# Nanobody mutations at the interface with transposase InsO

The target was a bacterial protein of the group "transposase InsO and inactivated derivatives".

Target sequence: MNQYGLLAEIRRSKKYKRMGEHLHKYSNLLNRDFHAEAINQKWVTDISYIHTGQGIIYLSIIRDLFDGSIVAHKMSTTQTVNLVLNTIKEAKQKERVTPELQLHSDQGFQYTSTGYFNLTKEYGITPSMSRRGNCYDNAMAENFFGILKAECIHRHRIKTFDEARQIIDEYIYFYNFERIQLKTRLTPYEKRCQPA

Starting nanobody sequence, numbered sequentially like the target: QVQLVESGGGLVQAGGSLTLSCVASGRTLLTAVIGWFRQAPGKEREFVAAIIWLGGDTNYADSVKGRFTISRDDAKNTVYLQMNSLKPEETAVYYCAAVFFGKLSSSRENYDYWGQGTQVTVSS

All structures were computer models, and effects on binding were predicted by scoring their interfaces rather than measured.

## 1. Mutant G102Q

With the starting nanobody as the template, G102Q added a side chain to Gly102 in CDR3, which grazed the target's Arg155. The mutant ranked far worse. It could not be placed reliably on the target, possibly because the loop needed the small size or flexibility of glycine.

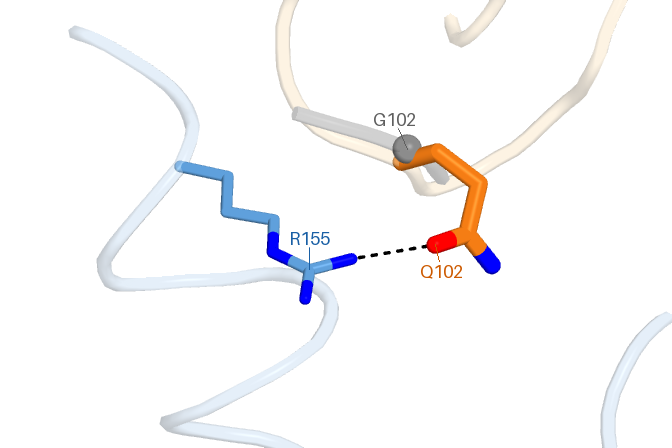
G102Q beside target Arg155, with the old residue in gray, the new side chain in orange and target residues in blue. Throughout, dashed lines are the polar contacts of just the one model drawn; the description keeps to bonds found in a majority of the models.

## 2. Mutant L30N

L30N put a polar amide in place of Leu30 in CDR1, which rested against the target's Gln166. This was predicted to diminish binding. No dependable binding geometry emerged, suggesting that nonpolar packing here helped to seat the loop.

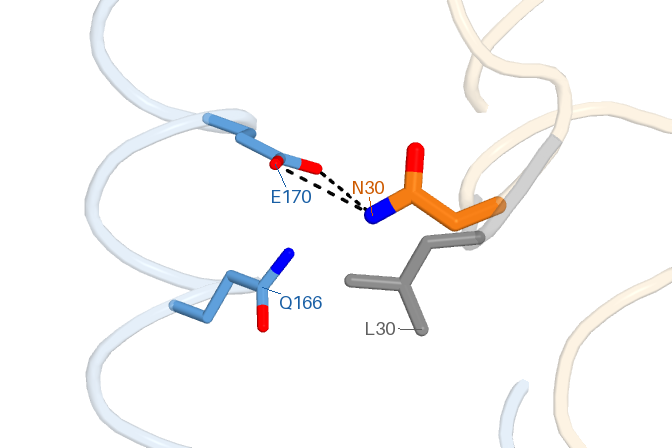
L30N with target Gln166 and Glu170.

## 3. Mutant I52R

Ile52 in CDR2, only in marginal contact with the target's Arg155 and His156, was lengthened by I52R. The modelled interface improved, and the mutant became the template. Arg52 packed against both residues and hydrogen-bonded to the backbone of Arg155. These gains apparently outweighed the proximity of two positive charges and the loss of contact between nanobody Leu54 and target Glu163.

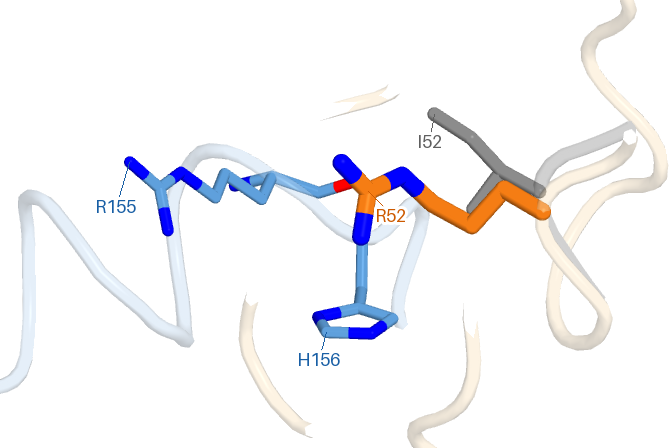
I52R with target Arg155 and His156.

## 4. Mutant R27N/T31R/F101I

R27N/T31R/F101I altered three contacting residues. In CDR1, Arg27 formed a salt bridge with target Glu178, and Thr31 lay against target Ile167 and Glu170. Phe101 in CDR3 nestled among the target's Cys152, Glu170, Tyr171 and Phe174, its backbone hydrogen-bonded to Arg155. By the score, the mutant was far inferior. It had no credible docked arrangement. Losing the aromatic ring and the salt bridge was a plausible cause, although the three effects could not be separated.

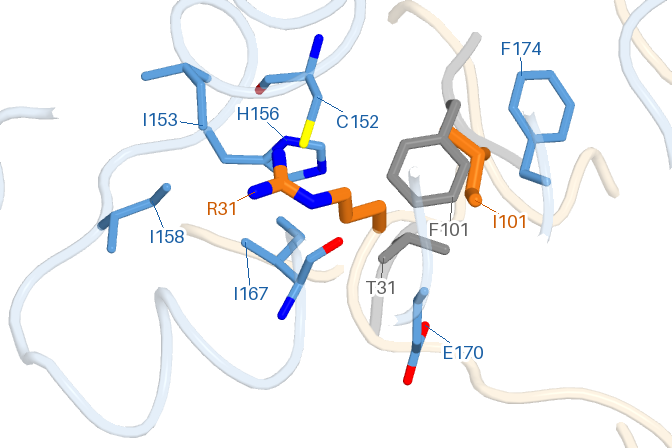
F101I and T31R overlaid on the template's pose, with target Cys152, Ile153, His156, Ile158, Ile167, Glu170 and Phe174.

## 5. Mutant T31G

T31G removed the threonine side chain that lay against target Ile167 and Glu170. The mutation was predicted to boost binding greatly and was carried forward. Gly31 only brushed the target's His156 and Ile167, but nanobody Thr28 now packed against Glu170. Glycine may have let CDR1 settle more favorably along the target helix, so that the benefit arose through its neighbors.

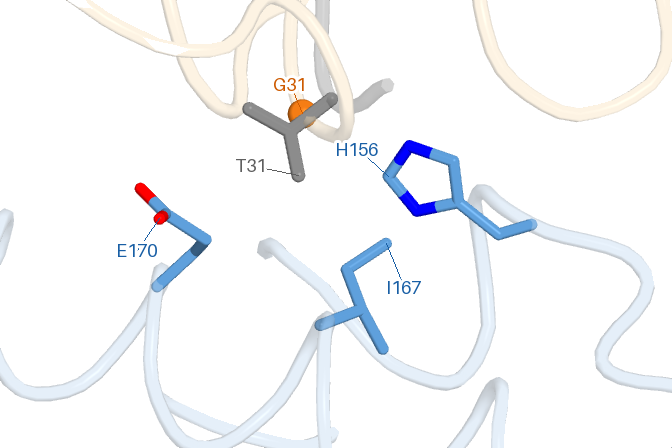
T31G with target His156, Ile167 and Glu170.

## 6. Mutant W53F/F100Y/S107R

Of the residues changed in W53F/F100Y/S107R, Phe100 in CDR3 leaned on target Phe174, whereas Trp53 in CDR2 and Ser107 in CDR3 made no persistent contact. The ranking was essentially unchanged, and the template was kept. Phe53 and Arg107 likewise did not engage the target, and Tyr100 only skimmed Phe174 and Glu178. Nanobody Arg27 gained packing with target Tyr173, and nanobody Tyr113 a hydrogen bond to Glu178, perhaps offsetting the looser aromatic contact.

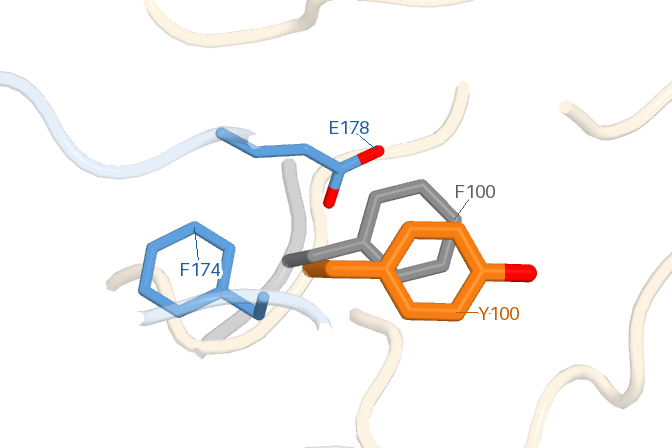
F100Y with target Phe174 and Glu178.

## 7. Mutant G102L

G102L placed a hydrophobic side chain where Gly102 lightly touched target Arg155. The modelled interface deteriorated. Leu102 made only the same faint contact, so the contacts did not explain the decline. Since polar glutamine had also been unfavorable, a backbone preference for glycine seemed likely.

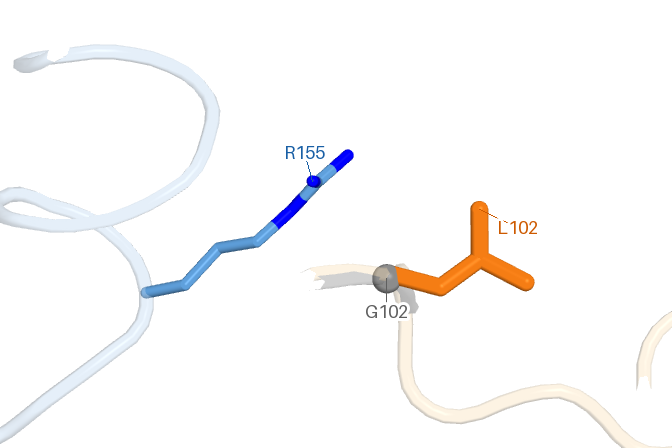
G102L with target Arg155.

## 8. Mutant L54N

In L54N, asparagine replaced Leu54 of CDR2, which sat against target His156. This mutant ranked worse than the template. Asn54 kept that contact and also reached target Ile167, but nanobody Thr28 lost its packing on Glu170. An amide was probably a poor partner for the nonpolar Ile167, and the change in CDR1 may have added to the cost.

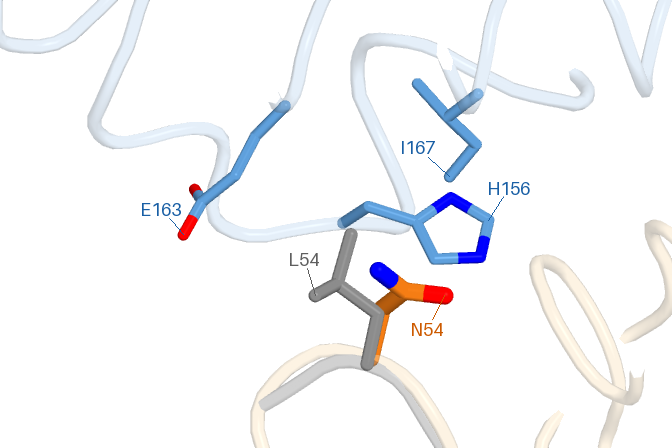
L54N with target His156, Glu163 and Ile167.

## 9. Mutant R27N

R27N, now on its own, removed the arginine that paired with target Glu178. The result was inferior by the score. Short and neutral, Asn27 made no salt bridge and scarcely reached target Glu170, which pointed to a need for a long, positive side chain beside this acidic helix.

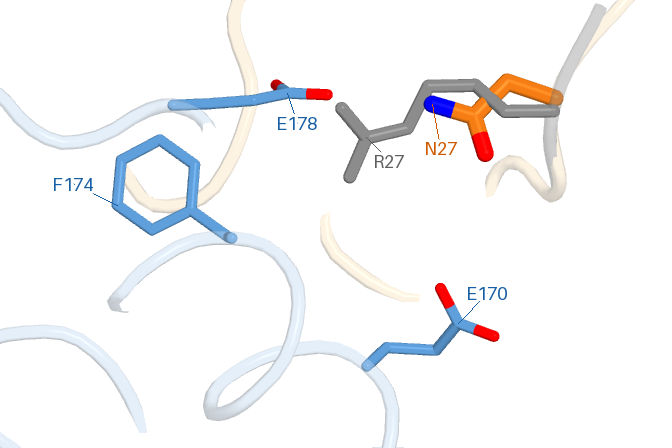
R27N with target Glu170, Phe174 and Glu178.

## 10. Mutant L30W/R52H/F100W

L30W/R52H/F100W affected all three CDRs. Leu30 by now contacted target Gln166, Ile167 and Glu170, Arg52 engaged target Arg155 and His156, and Phe100 met target Phe174. Predicted binding diminished sharply. The model found no convincing placement for the nanobody. The tryptophans may have been too bulky, or histidine too short to preserve the hydrogen bond to the Arg155 backbone, but no single mutation could be blamed.

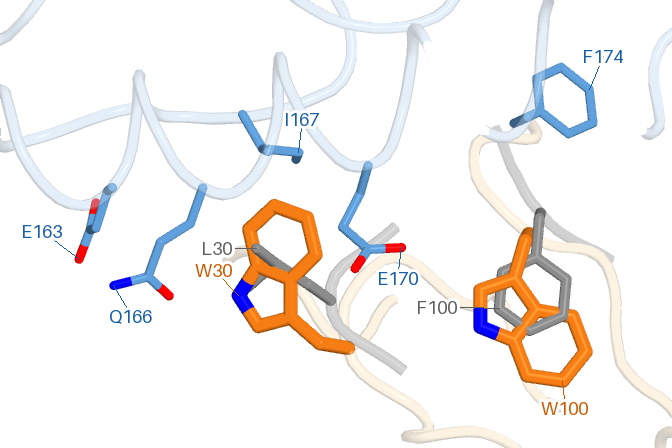
L30W and F100W overlaid on the template's pose, with target Glu163, Gln166, Ile167, Glu170 and Phe174.

## 11. Mutant L30I/R108P/D112N

L30I/R108P/D112N exchanged Leu30, packed against target Gln166, Ile167 and Glu170, for its isomer and replaced two CDR3 residues lacking stable target contacts. The mutant was superior by the score and became the template. Ile30 retained the same partners, Pro108 and Asn112 stayed unengaged, and nanobody Leu54 regained target Glu163. Either subtler packing or an altered CDR3 conformation could have been responsible, as none of these mutations was tested alone.

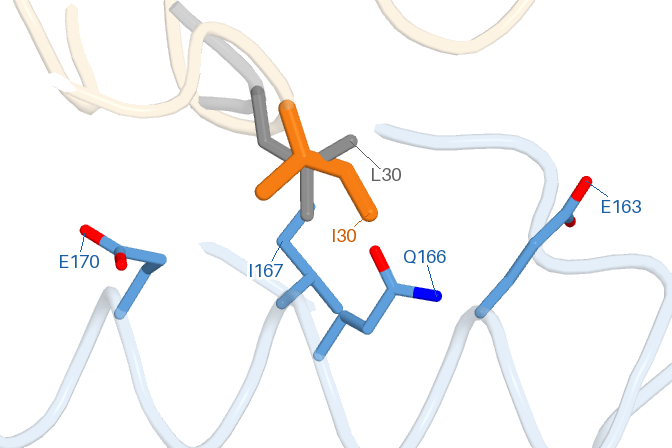
L30I with target Glu163, Gln166, Ile167 and Glu170.

## 12. Mutant R27E/L54V/Y113N

R27E/L54V/Y113N reversed the charge of Arg27, now salt-bridged to both Glu170 and Glu178 of the target. It also shortened Leu54, which lay on target His156 and Glu163, and replaced Tyr113 of CDR3, which grazed Glu178. The modelled interface deteriorated severely. No reliable complex was obtained. Repulsion between Glu27 and the target glutamates was a likely contributor, though the other mutations may have shared the cost.

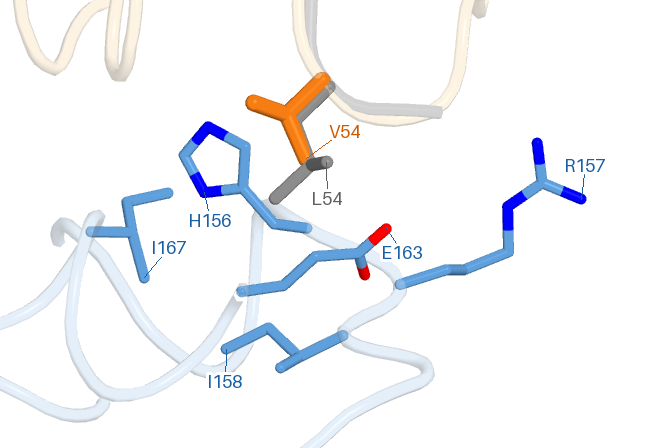
L54V overlaid on the template's pose, with target His156, Arg157, Ile158, Glu163 and Ile167.

## 13. Mutant I30P

I30P introduced proline where Ile30 spanned target Gln166, Ile167 and Glu170. The mutant ranked worse. Pro30 kept only Ile167, and nanobody Thr28 lost Glu170. A new hydrogen bond from the nanobody's Gly31 backbone to Glu170, and packing of its Leu54 against Ile167, evidently did not compensate. The rigid ring may have reshaped CDR1 while covering less of the helix.

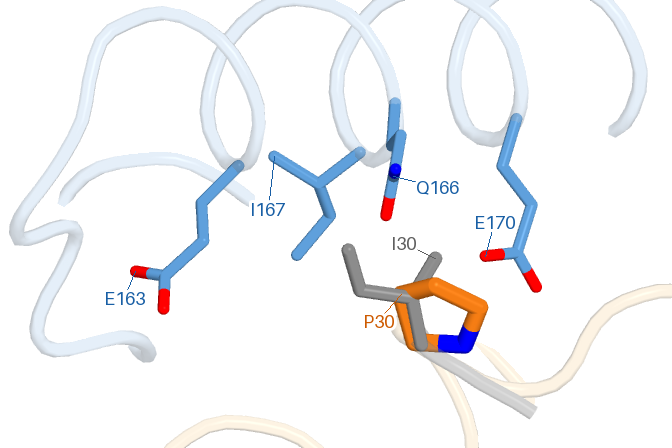
I30P with target Glu163, Gln166, Ile167 and Glu170.

## 14. Mutant I30N/L54H/G102E

I30N/L54H/G102E brought polar side chains to three sites: Ile30 on target Gln166, Ile167 and Glu170, Leu54 on target His156 and Glu163, and Gly102 at the edge of target Arg155. The combination was predicted to diminish binding greatly. Its position on the target was uncertain. Each site had already responded poorly to a single polar substitution, so all three may have contributed.

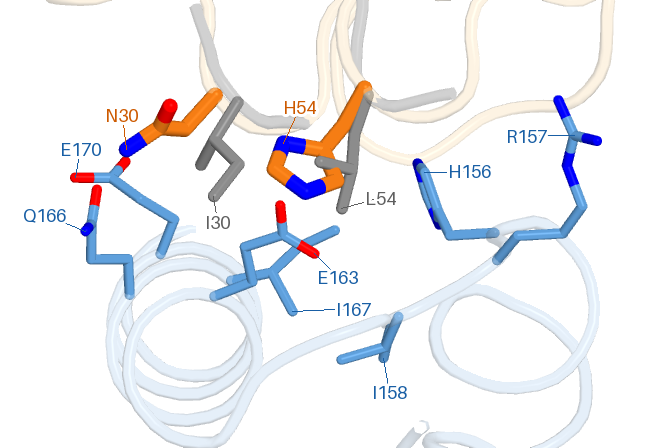
L54H and I30N overlaid on the template's pose, with target His156, Arg157, Ile158, Glu163, Gln166, Ile167 and Glu170.

## 15. Mutant R27D

R27D substituted aspartate for the arginine bridging target Glu170 and Glu178. It ranked far worse than the template. No trustworthy binding mode remained. The penalty exceeded that of neutral asparagine on an earlier template, consistent with charge repulsion adding to the loss of salt bridges.

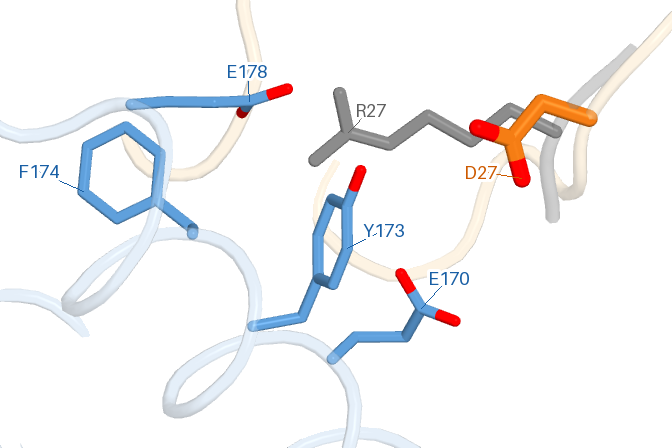
R27D with target Glu170, Tyr173, Phe174 and Glu178.

## The final design and the target's preferences

The best design was mutant 11, which carried L30I/T31G/I52R/R108P/D112N. It ranked far better than the starting nanobody, and its interface was modelled with confidence.

Final sequence: QVQLVESGGGLVQAGGSLTLSCVASGRTLIGAVIGWFRQAPGKEREFVAAIRWLGGDTNYADSVKGRFTISRDDAKNTVYLQMNSLKPEETAVYYCAAVFFGKLSSSPENYNYWGQGTQVTVSS

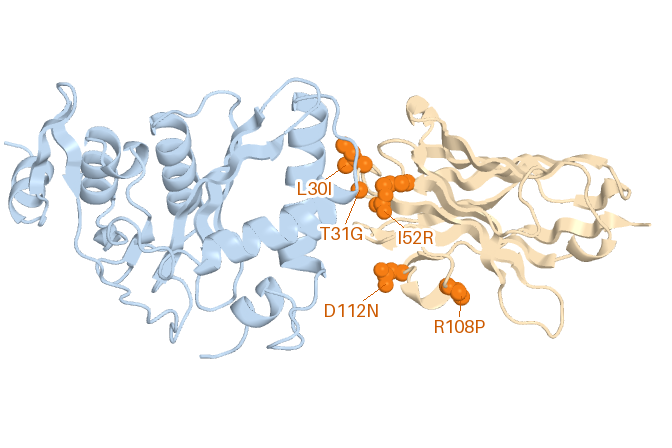
The final complex, with the target in pale blue, the nanobody in pale orange and side chains differing from the start as orange spheres.

Along the target's acidic helix, the predictions favored a nanobody with arginine at position 27 to pair with Glu170 and Glu178, and a branched aliphatic residue at 30 to cover Gln166, Ile167 and Glu170. Glycine was preferred at 31, where it brought nanobody Thr28 against Glu170.

At the target loop from Arg155 to Arg157, they favored arginine at nanobody position 52, reaching the Arg155 backbone, and leucine at 54, against His156 and the nearby Glu163. Target Arg157 was held by the backbone of nanobody Gly55 and a salt bridge from Asp57. In CDR3, Phe101 packed broadly among target Cys152, His156, Ile167, Glu170, Tyr171 and Phe174 and appeared to be an aromatic anchor, although it was never mutated alone. Glycine was best beside it at 102.

The predictions argued against losing or, especially, reversing the charge at 27, against asparagine or proline at 30, against asparagine at 54, and against adding a side chain at 102.